# Mutating an antibody Fv against a Polynucleobacter DUF4440 protein

The target was a DUF4440 domain-containing protein from Polynucleobacter, possibly a single domain of it. The site spanned helices, strands and loops, mixing charged side chains with aromatic and aliphatic patches.

Target sequence: MAANQNDIEVEAELLERQSVQYIQEQNWDALEAMLDPACQFIAKSGSYDRTSAMKLMKEMNLGPVEFKDFKVTQAGDNLIVSFCIAAIEYRDGTQLSPQFSPRLSVWKTQNGQRKCIAYADLIAS

Starting Fv: VH: QVQLQQSGAELVRPGTSVKMSCKAAGYDFKLFRIGWIKQRPGHGLEWIGDIFPPMKRKNYNEKFKVKATLTADTSSVTAYMQLSSLTSEDSAIYYCTRLRRSAAEYWGQGTLVTVSA VL: DIVMTQSPSSLAMSVGQKVTLSCKSSQSVFNIFDDIDRLAWYQQKPGQSPKMLVYFADDRQSGVPDRFIGSGSGTDFTLTISSVQAEDLADYFCQQSEDLPLTFGAGTKLELK

The predicted pose of the binder on its target:
């Protein structure tokens, strides 16, 4: 059955919220299982493979997160997800409360499961 | 000025538990992780784990994950470590530290634990 | 686990001499996210807690005398004491903070001749 636009937006939102929840809970096995082995991440600091992205997430001290403006398109077996996120992060004696900034992710279907294959953190400098 | 005041020495029996404290002062307790380090003669320094007090997020050395339990109370500005099922191998000095990107920037005076049969 | 190897294990020196202590890690402690070598040096005098001397390989902690100089990168690090003082007699430890579990070297004992 083809999913309607509302169904894929709900699914995409659940995927993104679940991944953040795993980071906050330090559930690294569950988080890594959401990532395809060939996954690529890009952020202001550079590009990362799955292993280095996991290391970065383990080093962050992530607090509360807010999401908005989900837009989802489906391209074959892939979901292309754009959204905005605002996250509080604690670093070296400071509490960072960044403004909403955009994200782009791509999720493919693998063995009946969605796996993230690309993630871009588009925080302006 | 940063201060970490640890609880006093403990003389305890094998098979029991001990809970020690680390009271922080001179900085904002909510902004830094507190680490715990074991020192025995001939065994050097071993990192046990750390805790981020406001979110109570913890990292454990796998060697100590069953042995040690880390907690913190932001209202009393105090971190705690409980050691369970004590053996003679647990006799050591235990330090709390305030971490800076996981380096131990400031150290408490240490809590001596002696496990005596 | 990253193994930290310090040498020598002990060293006897006269006041005023230059001392170089070595610390080698079994893998790089260079952090690619912030371009920092995650290596610290500690001093421990008898009966006292350790004290941080150097962080990030070459940054001296506030209040630490200029004679303590950290250097190195990747896997090879040194702590140099340019002119040893009597109060510098202590154990010296290196520690990596790049990867869990955090690990320390076995230490170098510095003694006065």
């Amino acid at each position: 059955m083809a999913a309607n636009q509302n169904d894929i937006e709900v699914e995409a939102e659940l995927l993104e919220r679940q991944s953040v929840q795993y980071i906050q809970e330090q559930n690294w096995d569950a988080l890594e299982a959401m990532l395809d082995p060939a996954c690529q991440f890009i952020a202001k600091s550079g590009s990362y493979d799955r292993t280095s992205a996991m290391k970065l997430m383990k080093e962050m001290n992530l607090g509360p997160v807010e999401f908005k403006d989900f837009k989802v398109t489906q391209a074959g077996d892939n979901l292309i997800v754009s959204f905005c996120i605002a996250a509080i992060e604690y670093r070296d004696g400071t509490q960072l409360s960044p403004q909403f900034s955009p994200r782009l992710s791509v999720w493919k279907t693998q063995n009946g499961q969605r796996k993230c294959i690309a993630y871009a953190d588009l925080i302006a400098s | 000025q940063v201060q970490l005041q640890q609880s006093g020495a403990e003389l305890v029996r094998p098979g029991t538990s001990v809970k020690m404290s680390c009271k922080a002062a001179g900085y904002d307790f909510k902004l830094f992780r507190i680490g715990w380090i074991k020192q025995r003669p001939g065994h050097g320094l071993e990192w046990i784990g750390d805790i981020f007090p406001p979110m109570k997020r913890k990292n454990y050395n796998e060697k100590f994950k069953v042995k040690a339990t880390l907690t913190a109370d932001t209202s009393s500005v105090t971190a705690y470590m409980q050691l369970s099922s004590l053996t003679s191998e647990d006799s050591a000095i235990y330090y709390c530290t305030r971490l800076r990107r996981s380096a131990a920037e400031y150290w408490g005076q240490g809590t001596l634990v002696t496990v005596s049969a | 686990d990253i193994v930290m190897t310090q040498s020598p294990s002990s060293l006897a020196m006269s006041v005023g001499q230059k001392v170089t202590l070595s610390c080698k890690s079994s893998q790089s402690v260079f952090n690619i996210f912030d371009d920092i070598d995650r290596l610290a040096w500690y001093q421990q005098k008898p009966g006292q807690s350790p004290k941080m001397l150097v962080y990030f390989a070459d940054d001296r902690q506030s209040g630490v005398p200029d004679r303590f100089i950290g250097s190195g990168s990747g896997t090879d690090f040194t702590l140099t004491i340019s002119s040893v003082q009597a109060e510098d007699l202590a154990d010296y430890f290196c520690q990596q903070s790049e990867d869990l579990p955090l690990t320390f070297g076995a230490g170098t004992k510095l003694e006065l001749k």

Every structure and binding outcome here was computed rather than measured. Numbering runs sequentially along each chain. Binder residues are labelled heavy or light, and the others belong to the target. Each candidate was built on the running best, initially the starting Fv.

## Heavy L31F and light R38Y

Introduce heavy L31F and light R38Y and what you got was a decline in predicted binding. Heavy L31, in CDR-H1, had rested against G93 with a backbone-to-backbone hydrogen bond, while light R38, in CDR-L1, had formed a salt bridge with E59.

The candidate could not be placed reliably on the target, so its contacts were unknown. Tyrosine cannot replace arginine's charge, and phenylalanine needs more room than leucine, so either could have been responsible. Neither was kept.

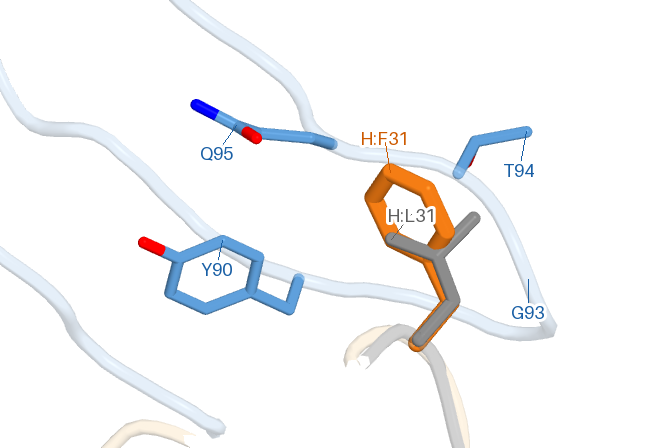
Heavy L31F laid onto the earlier pose near Y90 and G93, with the old side chain gray, the new one orange and target residues blue. Here and below, any dashes link polar atoms that lie close in one sampled model; a bond that most other predictions lack is treated as absent in the text.

## Heavy L31P, heavy F52T and light N31T

So, the heavy L31P, heavy F52T and light N31T candidate versus the running best: it was predicted to bind more weakly. Again, no trustworthy pose emerged.

Proline restricts the backbone and lacks an amide hydrogen, which might have disturbed the pairing with G93. Threonine removed the heavy F52 ring that had lain against N61 and Y90, and it might not have reproduced light N31's hydrogen bond to E59. The effects could not be separated, and all were dropped.

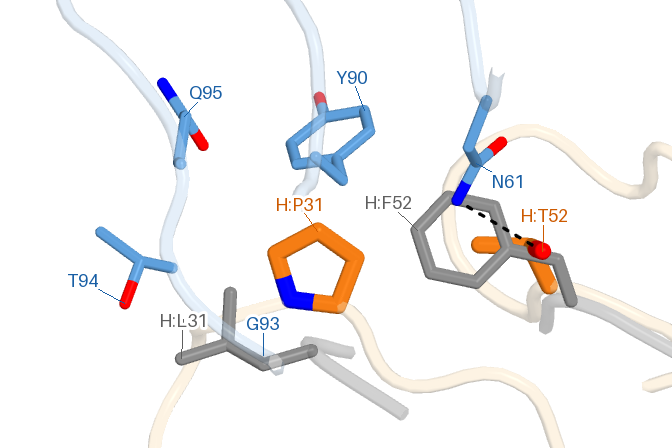
Heavy L31P and F52T with target N61, Y90 and G93.

## Heavy M55L and light D35K

Versus the running best, heavy M55L with light D35K bound better in the prediction. Heavy M55, in CDR-H2, had touched G63, and leucine also reached Y90, plausibly because its branched end suited the ring. Elsewhere, heavy R33 gained a hydrogen bond to N61, and heavy R57 lost one to the Q24 backbone.

Light position 35 made no lasting target contact either way, although its charge reversal could have mattered indirectly. Both mutations were carried forward.

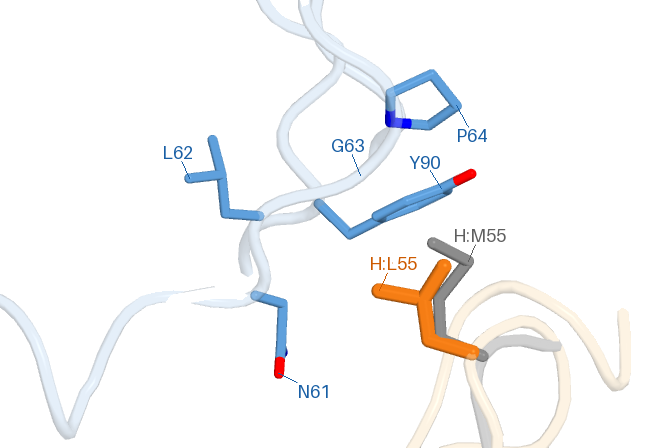
Heavy M55L with target N61, G63 and Y90.

## Heavy F32W and heavy R100K

With heavy F32W and R100K, the binder was expected to bind more tightly. Tryptophan lay against D92 and G93, just as phenylalanine had, and heavy position 100, in CDR-H3, still only grazed D92. The hydrogen bond to N61 passed from heavy R33 to heavy R57.

A broader ring might cover the exposed backbone of that glycine-containing loop better, but the contacts did not establish a cause. The pair joined the running best.

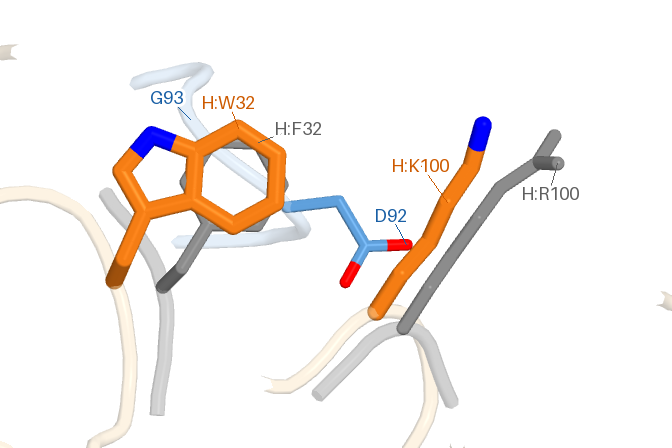
Heavy F32W and R100K with target D92 and G93.

## Heavy R57N

Per the model, heavy R57N probably did little to affinity for the target. This CDR-H2 arginine had hydrogen bonded to N61 and to the backbones of I23, Q24 and M60. The shorter asparagine retained only the packing against Q26, while heavy R33 took over at N61.

That substitute bond, plus the cost of immobilizing and dehydrating an arginine, could explain why such a rich network seemed dispensable. The running best stayed unchanged.

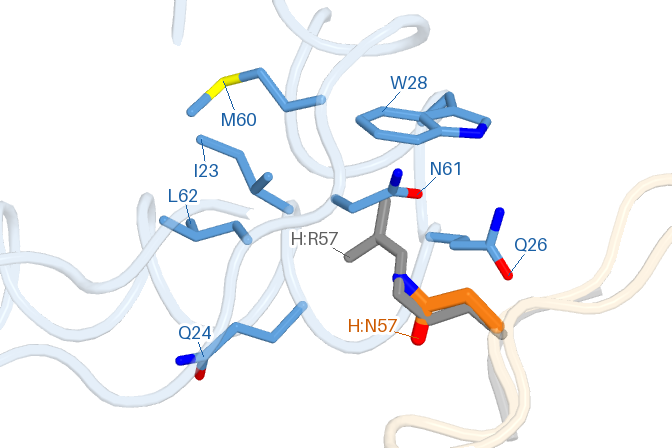
Heavy R57N with target I23, Q24, Q26, M60 and N61.

## Heavy R57Y

With heavy R57Y, the modelled binder appeared to bind the target far less tightly. Tyrosine gave up arginine's network but contacted Q24, Q26, N61 and L62, and hydrogen bonded to the L62 backbone. Heavy R33 again picked up N61, but heavy N59 lost its hydrogen bond to Q26, and light F33 came away from E59.

Since asparagine had been tolerated, the missing charge was an unlikely explanation. More plausibly, a rigid ring fitted this polar corner poorly. It was discarded.

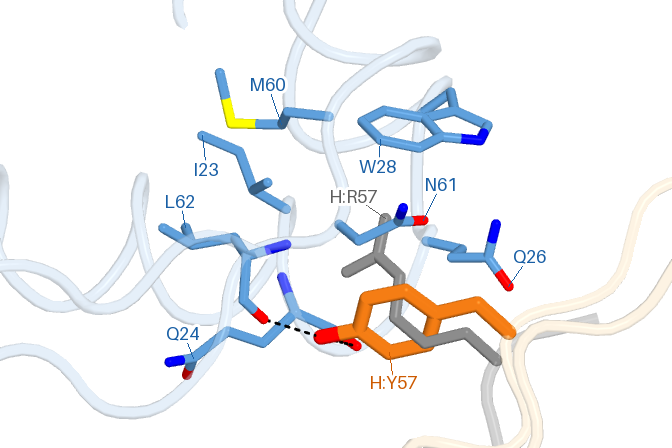
Heavy R57Y with target Q24, Q26, N61 and L62.

## Heavy R57N, heavy S102F and light E98D

Introduce heavy R57N, heavy S102F and light E98D and what you got was an improvement in predicted binding. Heavy N57 again just leaned on Q26. Heavy S102, in CDR-H3, had made no lasting contact, whereas phenylalanine packed against E59. In CDR-L3, light D98 kept glutamate's salt bridge and backbone hydrogen bond to K55 without sitting close to the negative E59.

Heavy R33 and heavy L55 gained contact with N61, while light D99 traded its K55 salt bridge for packing. Heavy R57N alone had been neutral, so the added ring or reduced repulsion probably helped. All three were kept.

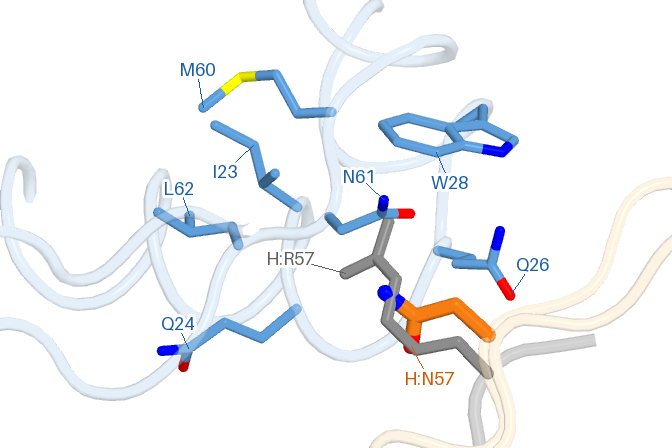
Heavy R57N with target Q24, Q26 and N61.

## Heavy R101E and light D98E

So, the heavy R101E and light D98E candidate versus the running best: its predicted binding was much weaker. Heavy R101, in CDR-H3, had formed a salt bridge with D92, despite lying near the positive R91. Glutamate preserved the packing and backbone hydrogen bond but put negative charge beside D92.

Light E98 held K55 as aspartate had, and light I32 lost contact with Y48. Turning attraction into repulsion was the likeliest cause, though it was not tested alone. Both mutations were rejected.

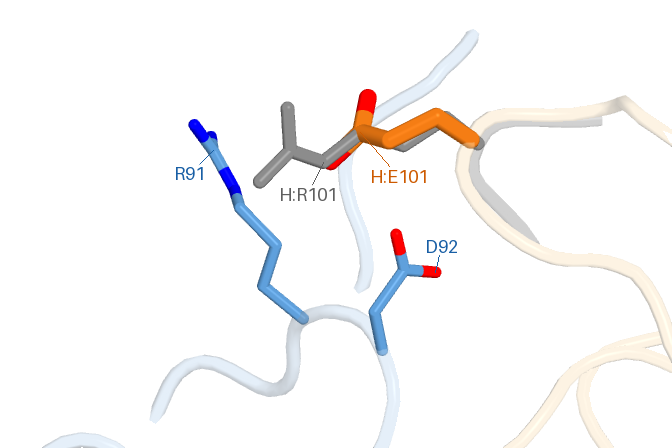
Heavy R101E with target R91 and D92.

## Heavy W32F and heavy L55M

Versus the running best, heavy W32F with L55M was computed to bind far worse. Both restored starting residues. Phenylalanine still touched D92 and G93, but methionine kept only G63, losing leucine's contacts with N61 and Y90.

The hydrogen bonds from the heavy L31 backbone to G93 and the heavy R101 backbone to D92 also vanished. This suggested that tryptophan, leucine or both helped seat the heavy chain against that loop, and they stayed.

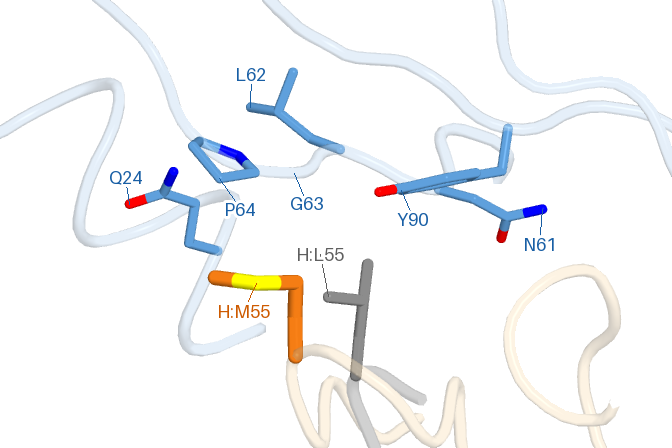
Heavy L55M with target N61, G63 and Y90.

## Heavy L55R and heavy K58S

With heavy L55R and K58S, the binder was expected to bind less tightly. Arginine abandoned leucine's patch on N61, G63 and Y90 and merely brushed Q24 and L62. Serine scarcely met Q26, to which the heavy K58 backbone had hydrogen bonded. Light D98 also lost its backbone bond to K55.

As with methionine, the loss of Y90 packing pointed to a preference for a branched hydrophobe at heavy 55, although serine may have contributed. Neither was retained.

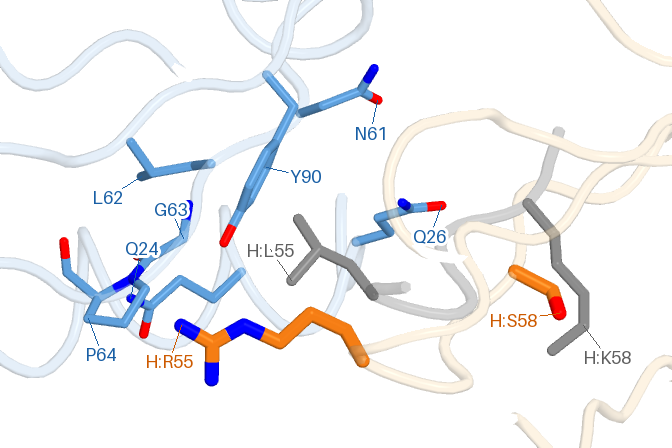
Heavy L55R and K58S with target Q26, N61, G63 and Y90.

## Heavy L31F

Per the model, heavy L31F on its own probably lowered affinity for the target by a large margin. Like leucine in the running best, phenylalanine packed against Y90 and G93 and maintained the backbone hydrogen bond to G93.

The contacts therefore did not explain the drop. The ring may have been awkward to accommodate, which would also fit the first candidate. Leucine remained.

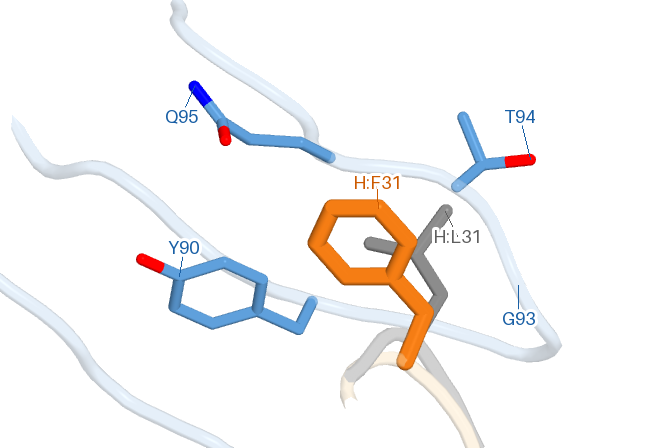
Heavy L31F with target Y90 and G93.

## Light F33R

With light F33R, the binder appeared, in the model, to bind the target more tightly. This CDR-L1 phenylalanine had lain against Y48, S52, K55 and L56. Arginine kept L56, packed against R91 and formed a salt bridge with E89. Light D34 gained a salt bridge with R91, and heavy R101 now packed against R91 too.

There were costs: light R33 and light R38 sat near R91's like charge, and light D98 lost its backbone bond to K55. The complementary pairs apparently outweighed these, and the mutation was carried forward.

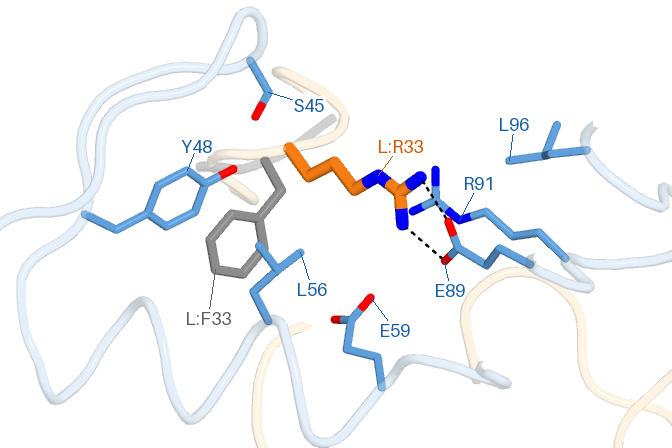
Light F33R with target Y48, L56, E89 and R91.

## Heavy P54K, heavy K56G and light L100F

Introduce heavy P54K, heavy K56G and light L100F and what you got was better predicted binding. Neither heavy P54 nor light L100 had engaged the target consistently. Now heavy K54 lay against Y90, and light F100, in CDR-L3, against K58 and E59. Heavy G56 gave up only a glancing contact with Q26.

Long charged side chains offer hydrocarbon stems for aromatic packing, which could explain either new contact, and glycine may have eased the CDR-H2 turn. All were kept, with no single mutation earning the credit.

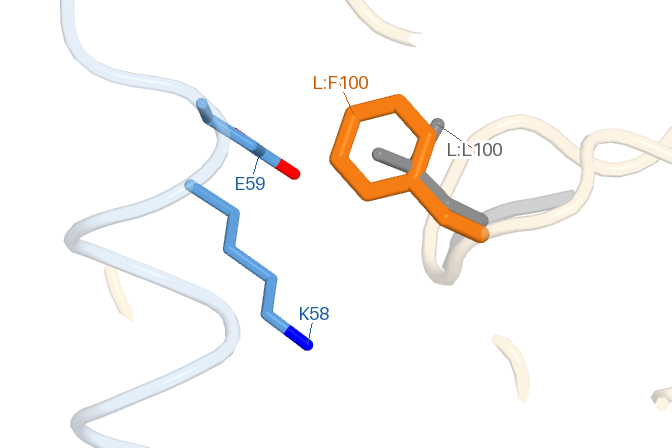
Light L100F with target K58 and E59.

## Heavy N57T and light D99N

So, the heavy N57T and light D99N candidate versus the running best: they were predicted to bind about the same. Threonine touched Q26 as asparagine had, and light N99 rested on K55 as aspartate had.

Light D99 was no longer forming a salt bridge, which may explain why its charge seemed expendable. Neither mutation was adopted.

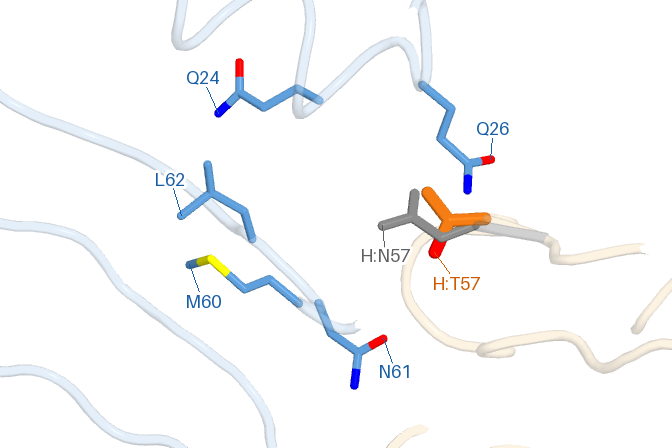
Heavy N57T with target Q24, Q26 and N61.

## The best design and what this target wants

The overall best came from the heavy P54K, heavy K56G and light L100F candidate. It also carried heavy F32W, M55L, R57N, R100K and S102F, and light F33R, D35K and E98D. Its predicted binding was far better than the start's, with a confidently modelled interface.

Final Fv: VH: QVQLQQSGAELVRPGTSVKMSCKAAGYDFKLWRIGWIKQRPGHGLEWIGDIFPKLGNKNYNEKFKVKATLTADTSSVTAYMQLSSLTSEDSAIYYCTRLKRFAAEYWGQGTLVTVSA VL: DIVMTQSPSSLAMSVGQKVTLSCKSSQSVFNIRDKIDRLAWYQQKPGQSPKMLVYFADDRQSGVPDRFIGSGSGTDFTLTISSVQAEDLADYFCQQSDDFPLTFGAGTKLELK

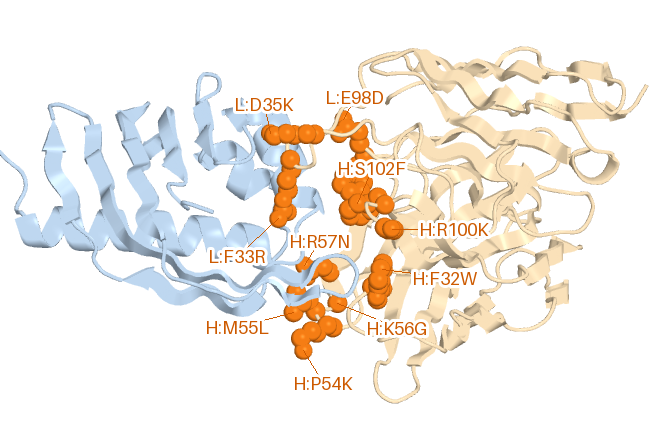
The whole final complex, with the target pale blue, the binder pale orange and side chains that differ from the start as orange spheres.

The predictions favored close packing around N61, Y90, D92 and G93: leucines at heavy 31 and 55, aromatics at heavy 32 (tryptophan) and 52, and lysine at heavy 54. They also favored phenylalanines at heavy 102 against E59 and light 100 against K58 and E59. Of these positions, only heavy 31 was tested alone.

Charges were best matched locally: heavy R101 to D92, light R33 to E89, light D34 to R91, light R38 to E59 and light D98 to K55. Light R33 had the most direct support. Heavy 57, beside Q26, tolerated arginine, asparagine or threonine.

The predictions most clearly disfavored phenylalanine at heavy 31 and tyrosine at heavy 57, even though both made contacts. Combined mutations also argued against proline at heavy 31, methionine or arginine at heavy 55, and an acid at heavy 101 facing D92.